Engineer: The target is an NlpC/P60 domain-containing protein, with this sequence: MSHCGDLIGVPYRLGSDGSDGSIDCIHLCYRVWERVGIKAPEFKQSWYEASKWTICRDLMRWGVRVEKPAYDGDILLLRQQSKAFAVTWQTGILYINPHIEKVAWASAQLFQGQPCFRSRSS

The starting design is a 63-residue minibinder: GKEERERYNKAFTEMVELGSKVYKKFPEKTIESLLAKYGLSFADLDKMPPDKVAEVLKKLLKH

Predicted structure:
Amino acid sequence: MSHCGDLIGVPYRLGSDGSDGSIDCIHLCYRVWERVGIKAPEFKQSWYEASKWTICRDLMRWGVRVEKPAYDGDILLLRQQSKAFAVTWQTGILYINPHIEKVAWASAQLFQGQPCFRSRSS
Amino acid sequence: GKEERERYNKAFTEMVELGSKVYKKFPEKTIESLLAKYGLSFADLDKMPPDKVAEVLKKLLKH
């Protein structure tokens, strides 16, 4: 059983992977995948500048579109924010952005309608 | 404004749905070949806004 509770409250810093005590939305997804045992796609620095289509294509190569988040590691590609992601853990969604400043964990209902993808290897 | 964000969200959602259908229907090499028939590459799609990508994806689904 994986535990991601210690990620809650970690401060935001663009490009940070968690090792310096801060994290961004892309690396948050990778840390959750690592902890829950999901094979992540190859990390691409280019995602920081990629179009939403490029990211969507990469997620479709990695996994499958699903109707709603359900399993730990299901990733959401957030519609209104460039390069914004959120990730499913224990019936809730972990997310971070510069506005909220720290990793939060909220109900999946707050994210209704956001495209969701699930790893083929889960 | 609000209207423009809603149009973007609709186009983005449509693009994702169409992309999912295309990837379910075709192997990636087939997608690449179909794009080439329209004079396009994956790199061209990478530069397009969601509504233009959706238009291309609709064409692919007719095959």
């Amino acid at each position: 059983m994986s535990h991601c509770g210690d990620l809650i409250g970690v401060p935001y810093r663009l490009g940070s992977d968690g090792s310096d005590g801060s994290i961004d939305c892309i690396h948050l997804c990778y840390r959750v995948w690592e902890r829950v045992g999901i094979k992540a796609p190859e990390f691409k620095q280019s995602w920081y500048e990629a179009s939403k289509w490029t990211i969507c294509r990469d997620l479709m190569r990695w996994g499958v579109r699903v109707e709603k988040p359900a399993y730990d590691g299901d990733i959401l590609l957030l519609r209104q924010q460039s390069k914004a992601f959120a990730v499913t853990w224990q019936t809730g969604i972990l997310y971070i952005n510069p506005h909220i400043e720290k990793v939060a964990w909220a109900s999946a209902q707050l994210f209704q309608g956001q495209p969701c993808f699930r790893s083929r290897s889960s | 404004g609000k209207e423009e964000r809603e149009r973007y969200n609709k186009a983005f959602t449509e693009m994702v749905e169409l992309g999912s259908k295309v990837y379910k229907k075709f192997p990636e090499k087939t997608i690449e070949s179909l794009l080439a028939k329209y004079g396009l590459s994956f790199a061209d799609l990478d530069k397009m806004p969601p509504d233009k990508v959706a238009e291309v994806l609709k064409k692919l689904l007719k095959h």

Where do they meet?

Analyst: Every structure and outcome here is a computational prediction, not a measurement. The target's site combines a helical stretch from K52 to R61, strand residues including R65 and L77, and loops carrying S51, R79 to Q81, and P115.

Along the binder's first helix, N9 lies against target R79, F12 sits among target K52, L77, R79 and P115, and V16 meets target C56 and P115. Binder M15, L45, V53 and L57 gather around target W53. The binder's acidic E17, E28 and D46 pair with target R65, R61 and R57, respectively.

Engineer: In the first round, is the binder mutation N9S likely to strengthen binding?

Analyst: Yes, it is predicted to, and it enters the working design. Serine keeps the contact with target R79 and adds a hydrogen bond. Next door, binder Y8 settles against target R79, Q80 and Q81, though binder M15 leaves target K52. The shorter polar side chain may let the helix fit this loop more closely.

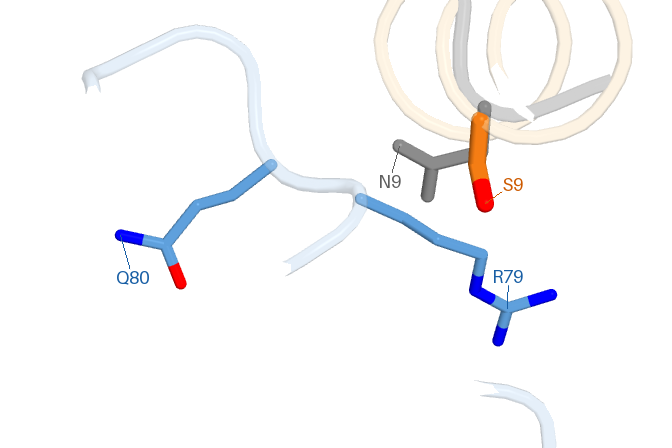
N9S beside target R79 and Q80, with the old side chain gray, the new one orange and target residues blue. Throughout, dashed lines are the polar contacts of just the one model drawn; only those that persist from model to model count as bonds in the text.

Engineer: Before V16I goes on an order sheet, does it hurt binding?

Analyst: Yes, predicted binding suffers badly, so valine stays. Isoleucine still meets target C56 and P115 and also reaches R65, but binder Y8 loses target R79 and Q80. The extra bulk may shift the first helix enough to disturb contacts two turns away.

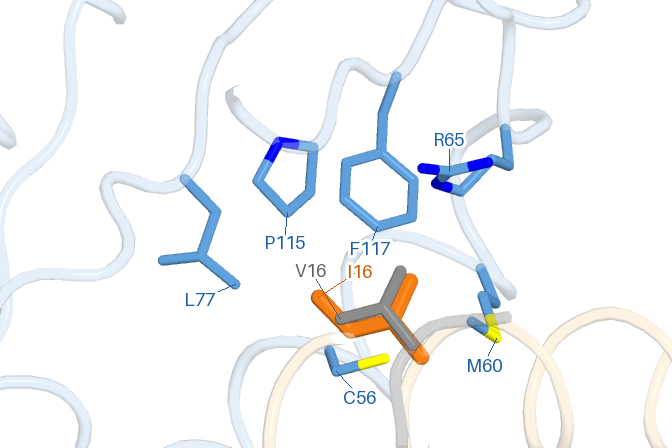
V16I among target C56, M60, R65, L77, P115 and F117.

Engineer: Does V16I/Y23F weaken or strengthen the grip?

Analyst: It greatly weakens the modelled grip. Binder Y8 suffers the same losses, and binder F12 trades target P115 for C56. Without its hydroxyl, binder residue 23 keeps target M60 but loses R57. V16I already does great harm alone, so the effect of Y23F is unclear.

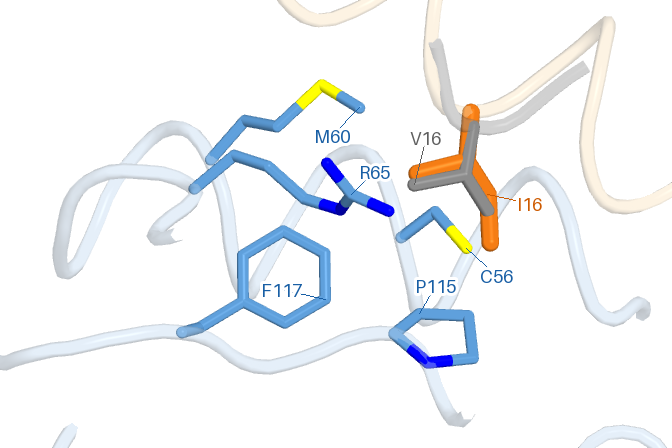
V16I from the double mutation, with target C56, M60, R65, P115 and F117.

Engineer: Does Y8L gain or lose affinity compared with the working design?

Analyst: It loses predicted affinity. Tyrosine lies against target R79, Q80 and Q81, whereas leucine finds no lasting contact. The long, flat aromatic side chain probably spans a gap that leucine cannot.

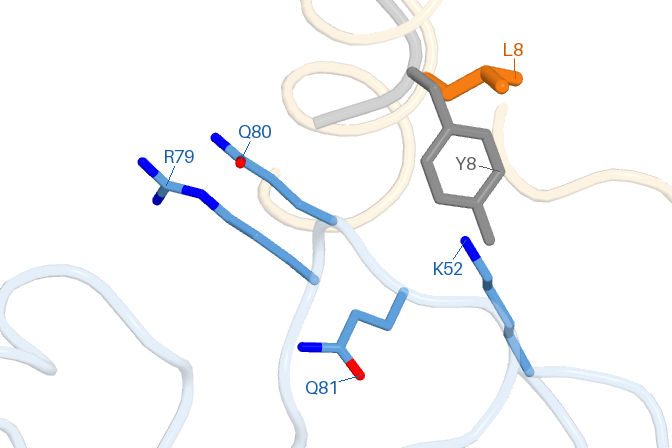
Y8L near target K52, R79, Q80 and Q81.

Engineer: Tell me plainly whether P27S helps or harms.

Analyst: Neither, really: computed binding is about the same, and proline stays. This position is in a binder loop, where neither residue makes sustained contact with the target.

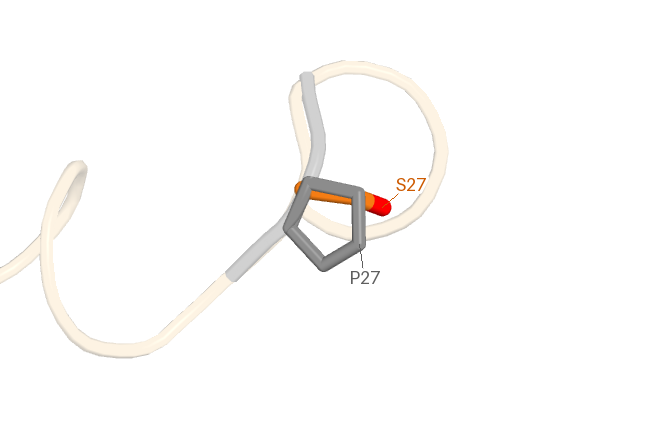
P27S, with no target residue near enough to show.

Engineer: Would you expect M15W/Y23E to loosen the hold?

Analyst: Yes, the expected hold is far looser. In the working design, M15 touches target W53, and Y23 rests on target R57 and M60. The variant cannot be placed reliably, so its contacts offer no explanation. Crowding by tryptophan and loss of the tyrosine ring are both plausible, but cannot be separated.

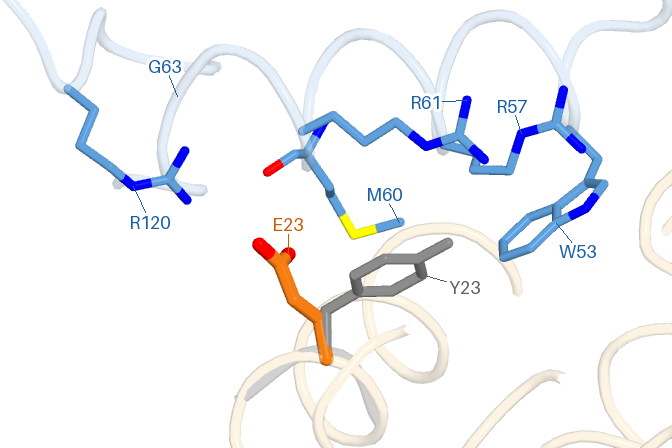
Y23E, with the variant overlaid on the working design's pose, near target W53, R57, M60 and R61.

Engineer: Is S9F likely to strengthen binding?

Analyst: No, it is predicted to weaken it. Phenylalanine touches target R79 but cannot make serine's hydrogen bond. Binder Y8 also loses target R79 and Q80, perhaps displaced by the new ring. Binder F12 gains target L78, apparently too little to compensate.

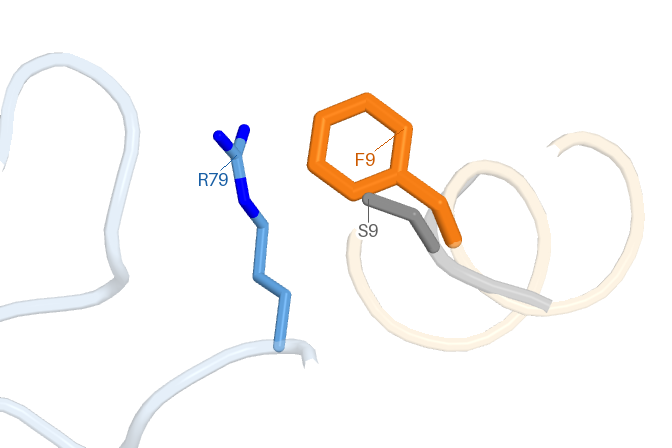
S9F next to target R79.

Engineer: Before I order F12D, does it hurt binding?

Analyst: Yes, computed binding suffers severely. Aspartate forms a salt bridge with target K52 but gives up the ring's contacts with target L77, R79 and P115. Binder Y8 comes off its loop too. A charge pair seems a poor substitute for filling this partly hydrophobic patch.

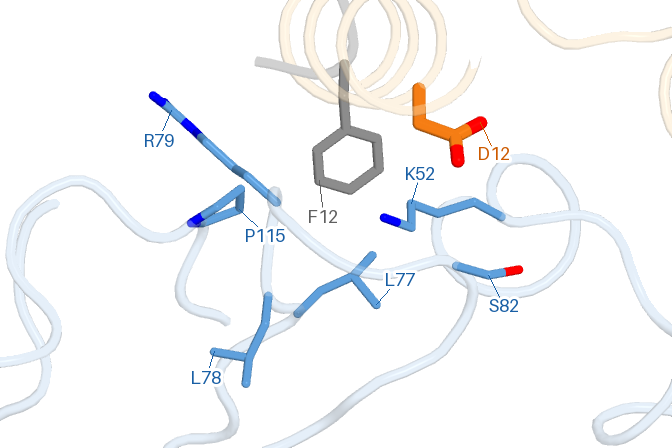
F12D among target K52, L77, L78, R79 and P115.

Engineer: Which way does T13W/D46Q move the grip?

Analyst: It weakens the predicted grip. Binder T13 only grazes target R79, while tryptophan rests on it and hydrogen-bonds to the backbone of target G113. On the binder's third helix, Q46 adds hydrogen bonds to target S51 but lacks aspartate's salt bridge to target R57. Binder Y8 also loses target R79. The new contacts apparently fail to offset the losses, and neither mutation can be blamed alone.

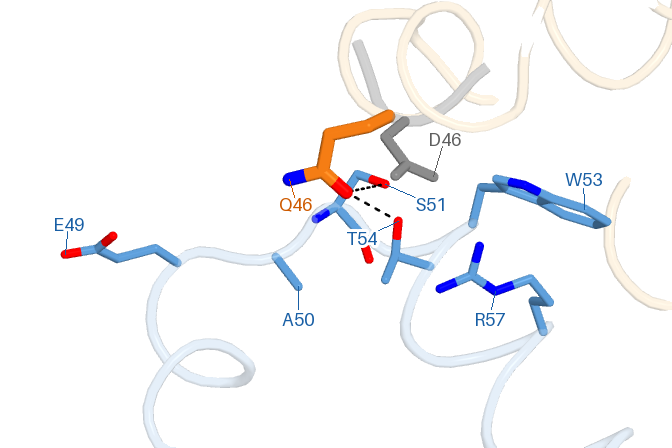
D46Q near target A50, S51, T54 and R57.

Engineer: Does E17D/G19A gain or lose affinity against the working design?

Analyst: It gains predicted affinity, and both mutations carry forward. Both are on the first helix. The shorter D17 keeps the salt bridge to target R65. Alanine brushes target W53 and M60, as glycine does, and now C56 too. Binder V16 gains target R65 and F117, and binder F42 gains target W53, although binder D46 loses its packing against target T54 and its bridge to R57.

Alanine favors a helix more than glycine does, which may help, but the credit belongs to the pair.

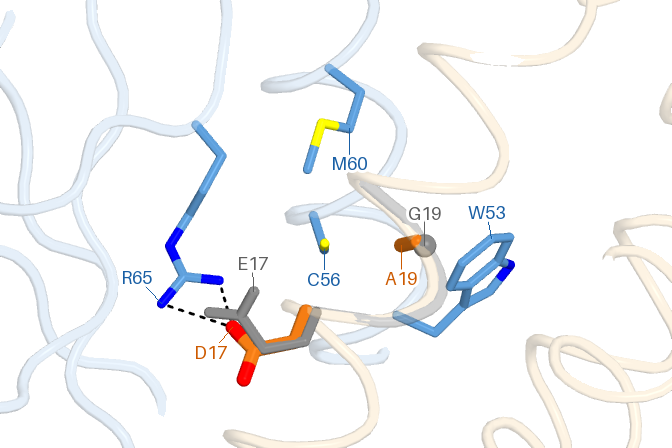
E17D/G19A with target W53, C56, M60 and R65.

Engineer: On this new background, does S9F help or harm?

Analyst: It harms predicted binding greatly. The ring now reaches target Q80 as well as R79, but serine's hydrogen bond is gone and binder Y8 loses those same residues. The neighboring rings may be competing for one surface.

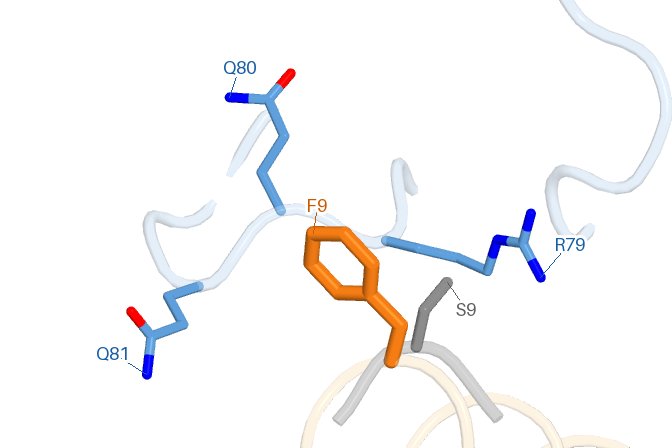
S9F beside target R79, Q80 and Q81.

Engineer: Would you expect E28D to loosen the hold?

Analyst: No, the modelled hold is about the same, and glutamate stays. From the binder's second helix, either acid forms the salt bridge to target R61, so this pairing seems to tolerate a change in length.

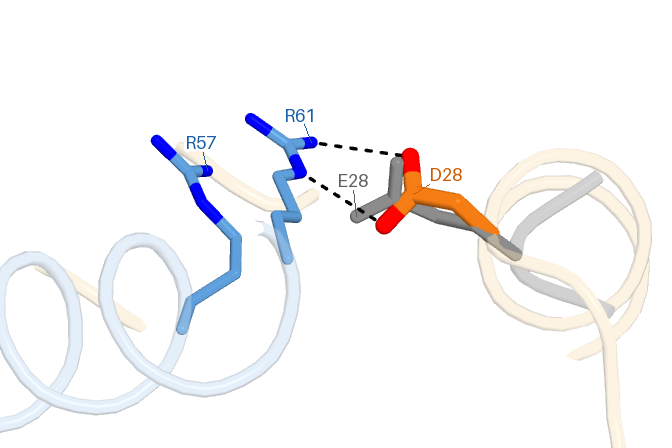
E28D near target R57 and R61.

Engineer: Is Y23F/L57S likely to strengthen binding?

Analyst: No, predicted binding is much weaker. Binder F23 keeps target M60 and adds W53 and R57. On the binder's fourth helix, however, serine loses leucine's contact with target W53, and binder Y8, V16 and F42 also shed contacts. A small polar residue could undermine the hydrophobic cluster around that tryptophan, though this round does not isolate L57S.

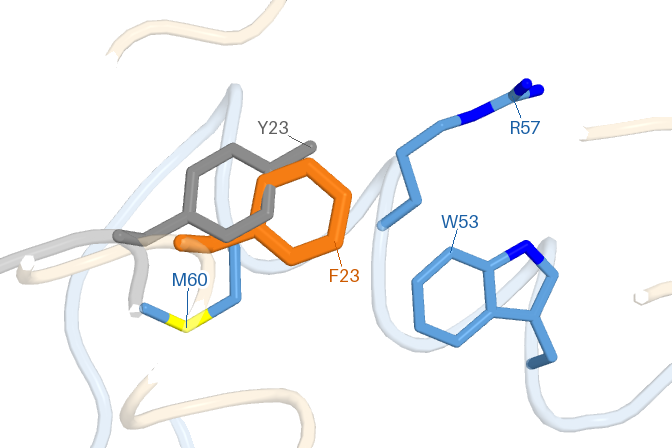
Y23F with target W53, R57 and M60.

Engineer: Before S20E goes on the sheet, does it hurt binding?

Analyst: No, it is predicted to help, and it joins the working design. Serine simply touches target R65. Glutamate keeps that contact, adds a salt bridge and reaches target M60, while binder V16 loses target F117. The longer side chain seems to suit both partners, offering carbon atoms to the methionine and negative charge to the arginine, alongside binder D17.

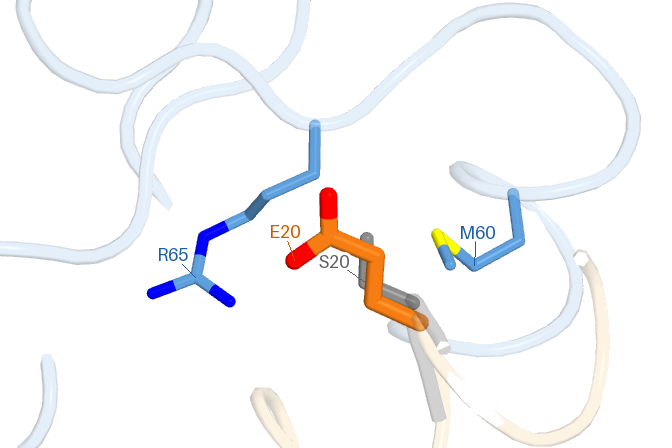
S20E beside target M60 and R65.

Engineer: With that glutamate in place, does S9F weaken or strengthen the grip?

Analyst: It weakens the computed grip. Again the hydrogen bond to target R79 disappears, and binder Y8 leaves target R79 and Q80. The same losses across different backgrounds suggest a local problem that changes further along the helix do not fix.

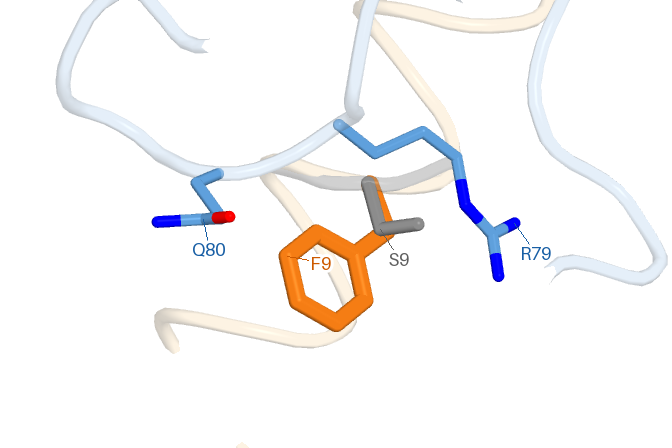
S9F near target R79 and Q80.

Engineer: Does E4Y/S9D gain or lose affinity?

Analyst: It loses a great deal of predicted affinity. Near the start of the first helix, tyrosine reaches target Q81, where glutamate has no stable contact. Binder D9 touches target R79 but makes neither serine's hydrogen bond nor a salt bridge. That loss may matter, although the tyrosine could also contribute.

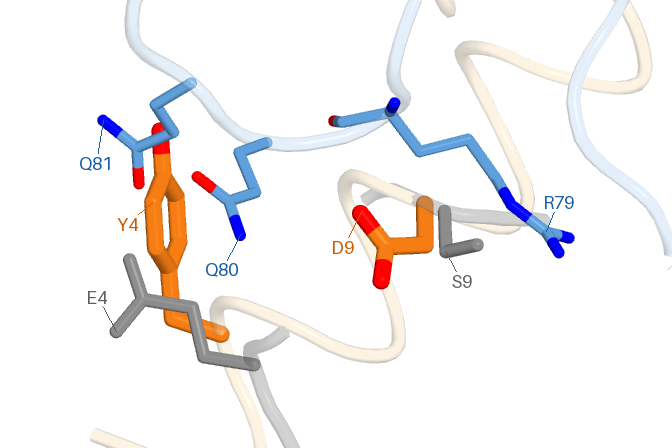
E4Y/S9D with target R79, Q80 and Q81.

Engineer: Plainly, does F12Q help or harm?

Analyst: It harms modelled binding severely. Glutamine hydrogen-bonds to target K52 and the backbone of target L78, but abandons the packing against target L77, R79 and P115. Binder Y8 loses target R79, and binder D46 loses some of its bonding to target S51. As with aspartate, polar contacts seem unable to replace the ring.

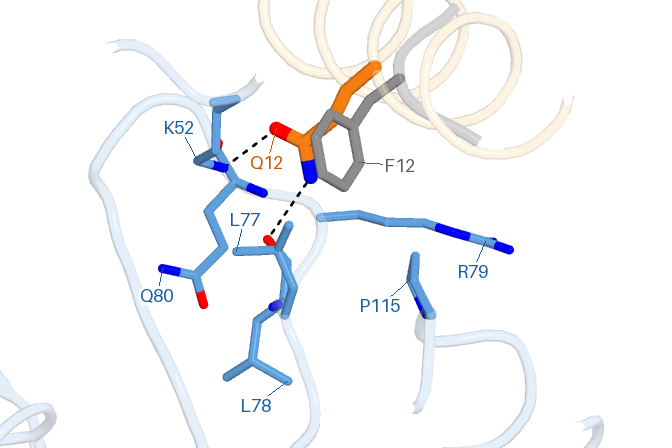
F12Q among target K52, L77, L78, R79 and P115.

Engineer: Would you expect S9E/D46L to loosen the hold?

Analyst: Yes, it is predicted to loosen sharply. Binder E9 swaps the hydrogen bond to target R79 for a salt bridge, and binder Y8 loses that arginine. Binder L46 touches target T54 and keeps its backbone bond to target S51, but its side chain cannot hydrogen-bond to either. Either mutation, or both, could be responsible.

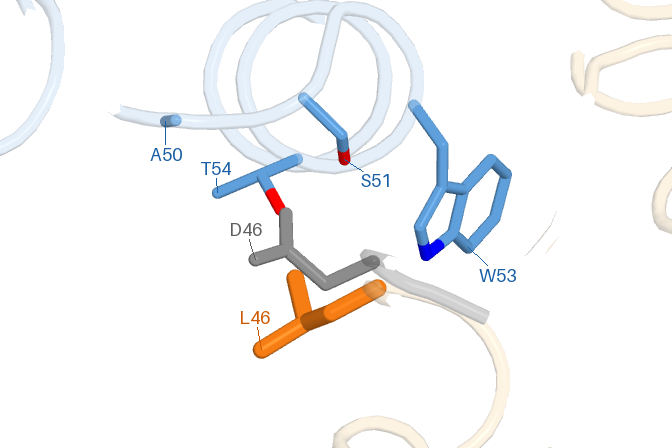
D46L near target A50, S51, W53 and T54.

Engineer: Is V16R likely to strengthen binding?

Analyst: No, computed binding is far weaker. Valine nestles against target C56, R65 and P115, while the arginine variant has no dependable placement to read contacts from. A long, positive side chain would plausibly crowd this spot and repel target R65. Crowding would also fit the isoleucine result.

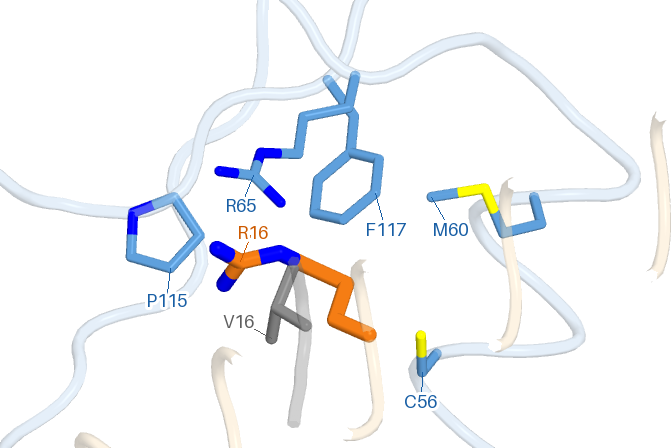
V16R with target C56, M60, R65, P115 and F117.

Engineer: Which design comes out best overall?

Analyst: The one carrying N9S/E17D/G19A/S20E. It is predicted to bind far better than the start, and its modelled interface is confident. Its sequence is: GKEERERYSKAFTEMVDLAEKVYKKFPEKTIESLLAKYGLSFADLDKMPPDKVAEVLKKLLKH

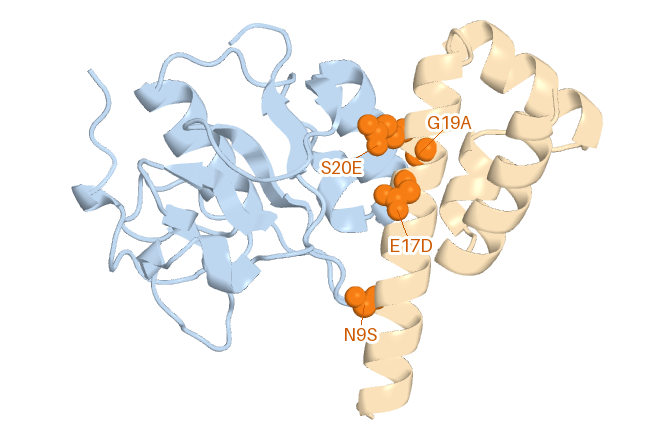
The whole final complex, with the target pale blue, the binder pale orange and the side chains changed from the start as orange spheres.

Engineer: What does this target want from a binder?

Analyst: The predictions favor a closely fitted first helix. That means aromatic Y8 against the target's R79 to Q81 loop, small S9 hydrogen-bonding to target R79, the F12 ring on target L77 and P115, and compact V16 by target C56. Further along, they favor acids at binder positions 17 and 20 facing target R65, with D17 and A19 supported only as a pair. Either acid serves at binder position 28, opposite target R61.

With less certainty, because the evidence comes from paired mutations, they favor keeping binder M15 and L57 around target W53, binder Y23 on target M60, and binder D46 hydrogen-bonded to target S51 and T54.

On the binder, they disfavor leucine at 8, a bulky ring at 9, polar replacements at 12 and larger residues at 16. Acids at 9 are suspect too, despite the nearby target arginine. A new salt bridge appears most useful when it adds to the existing packing and leaves the hydrogen bonds intact.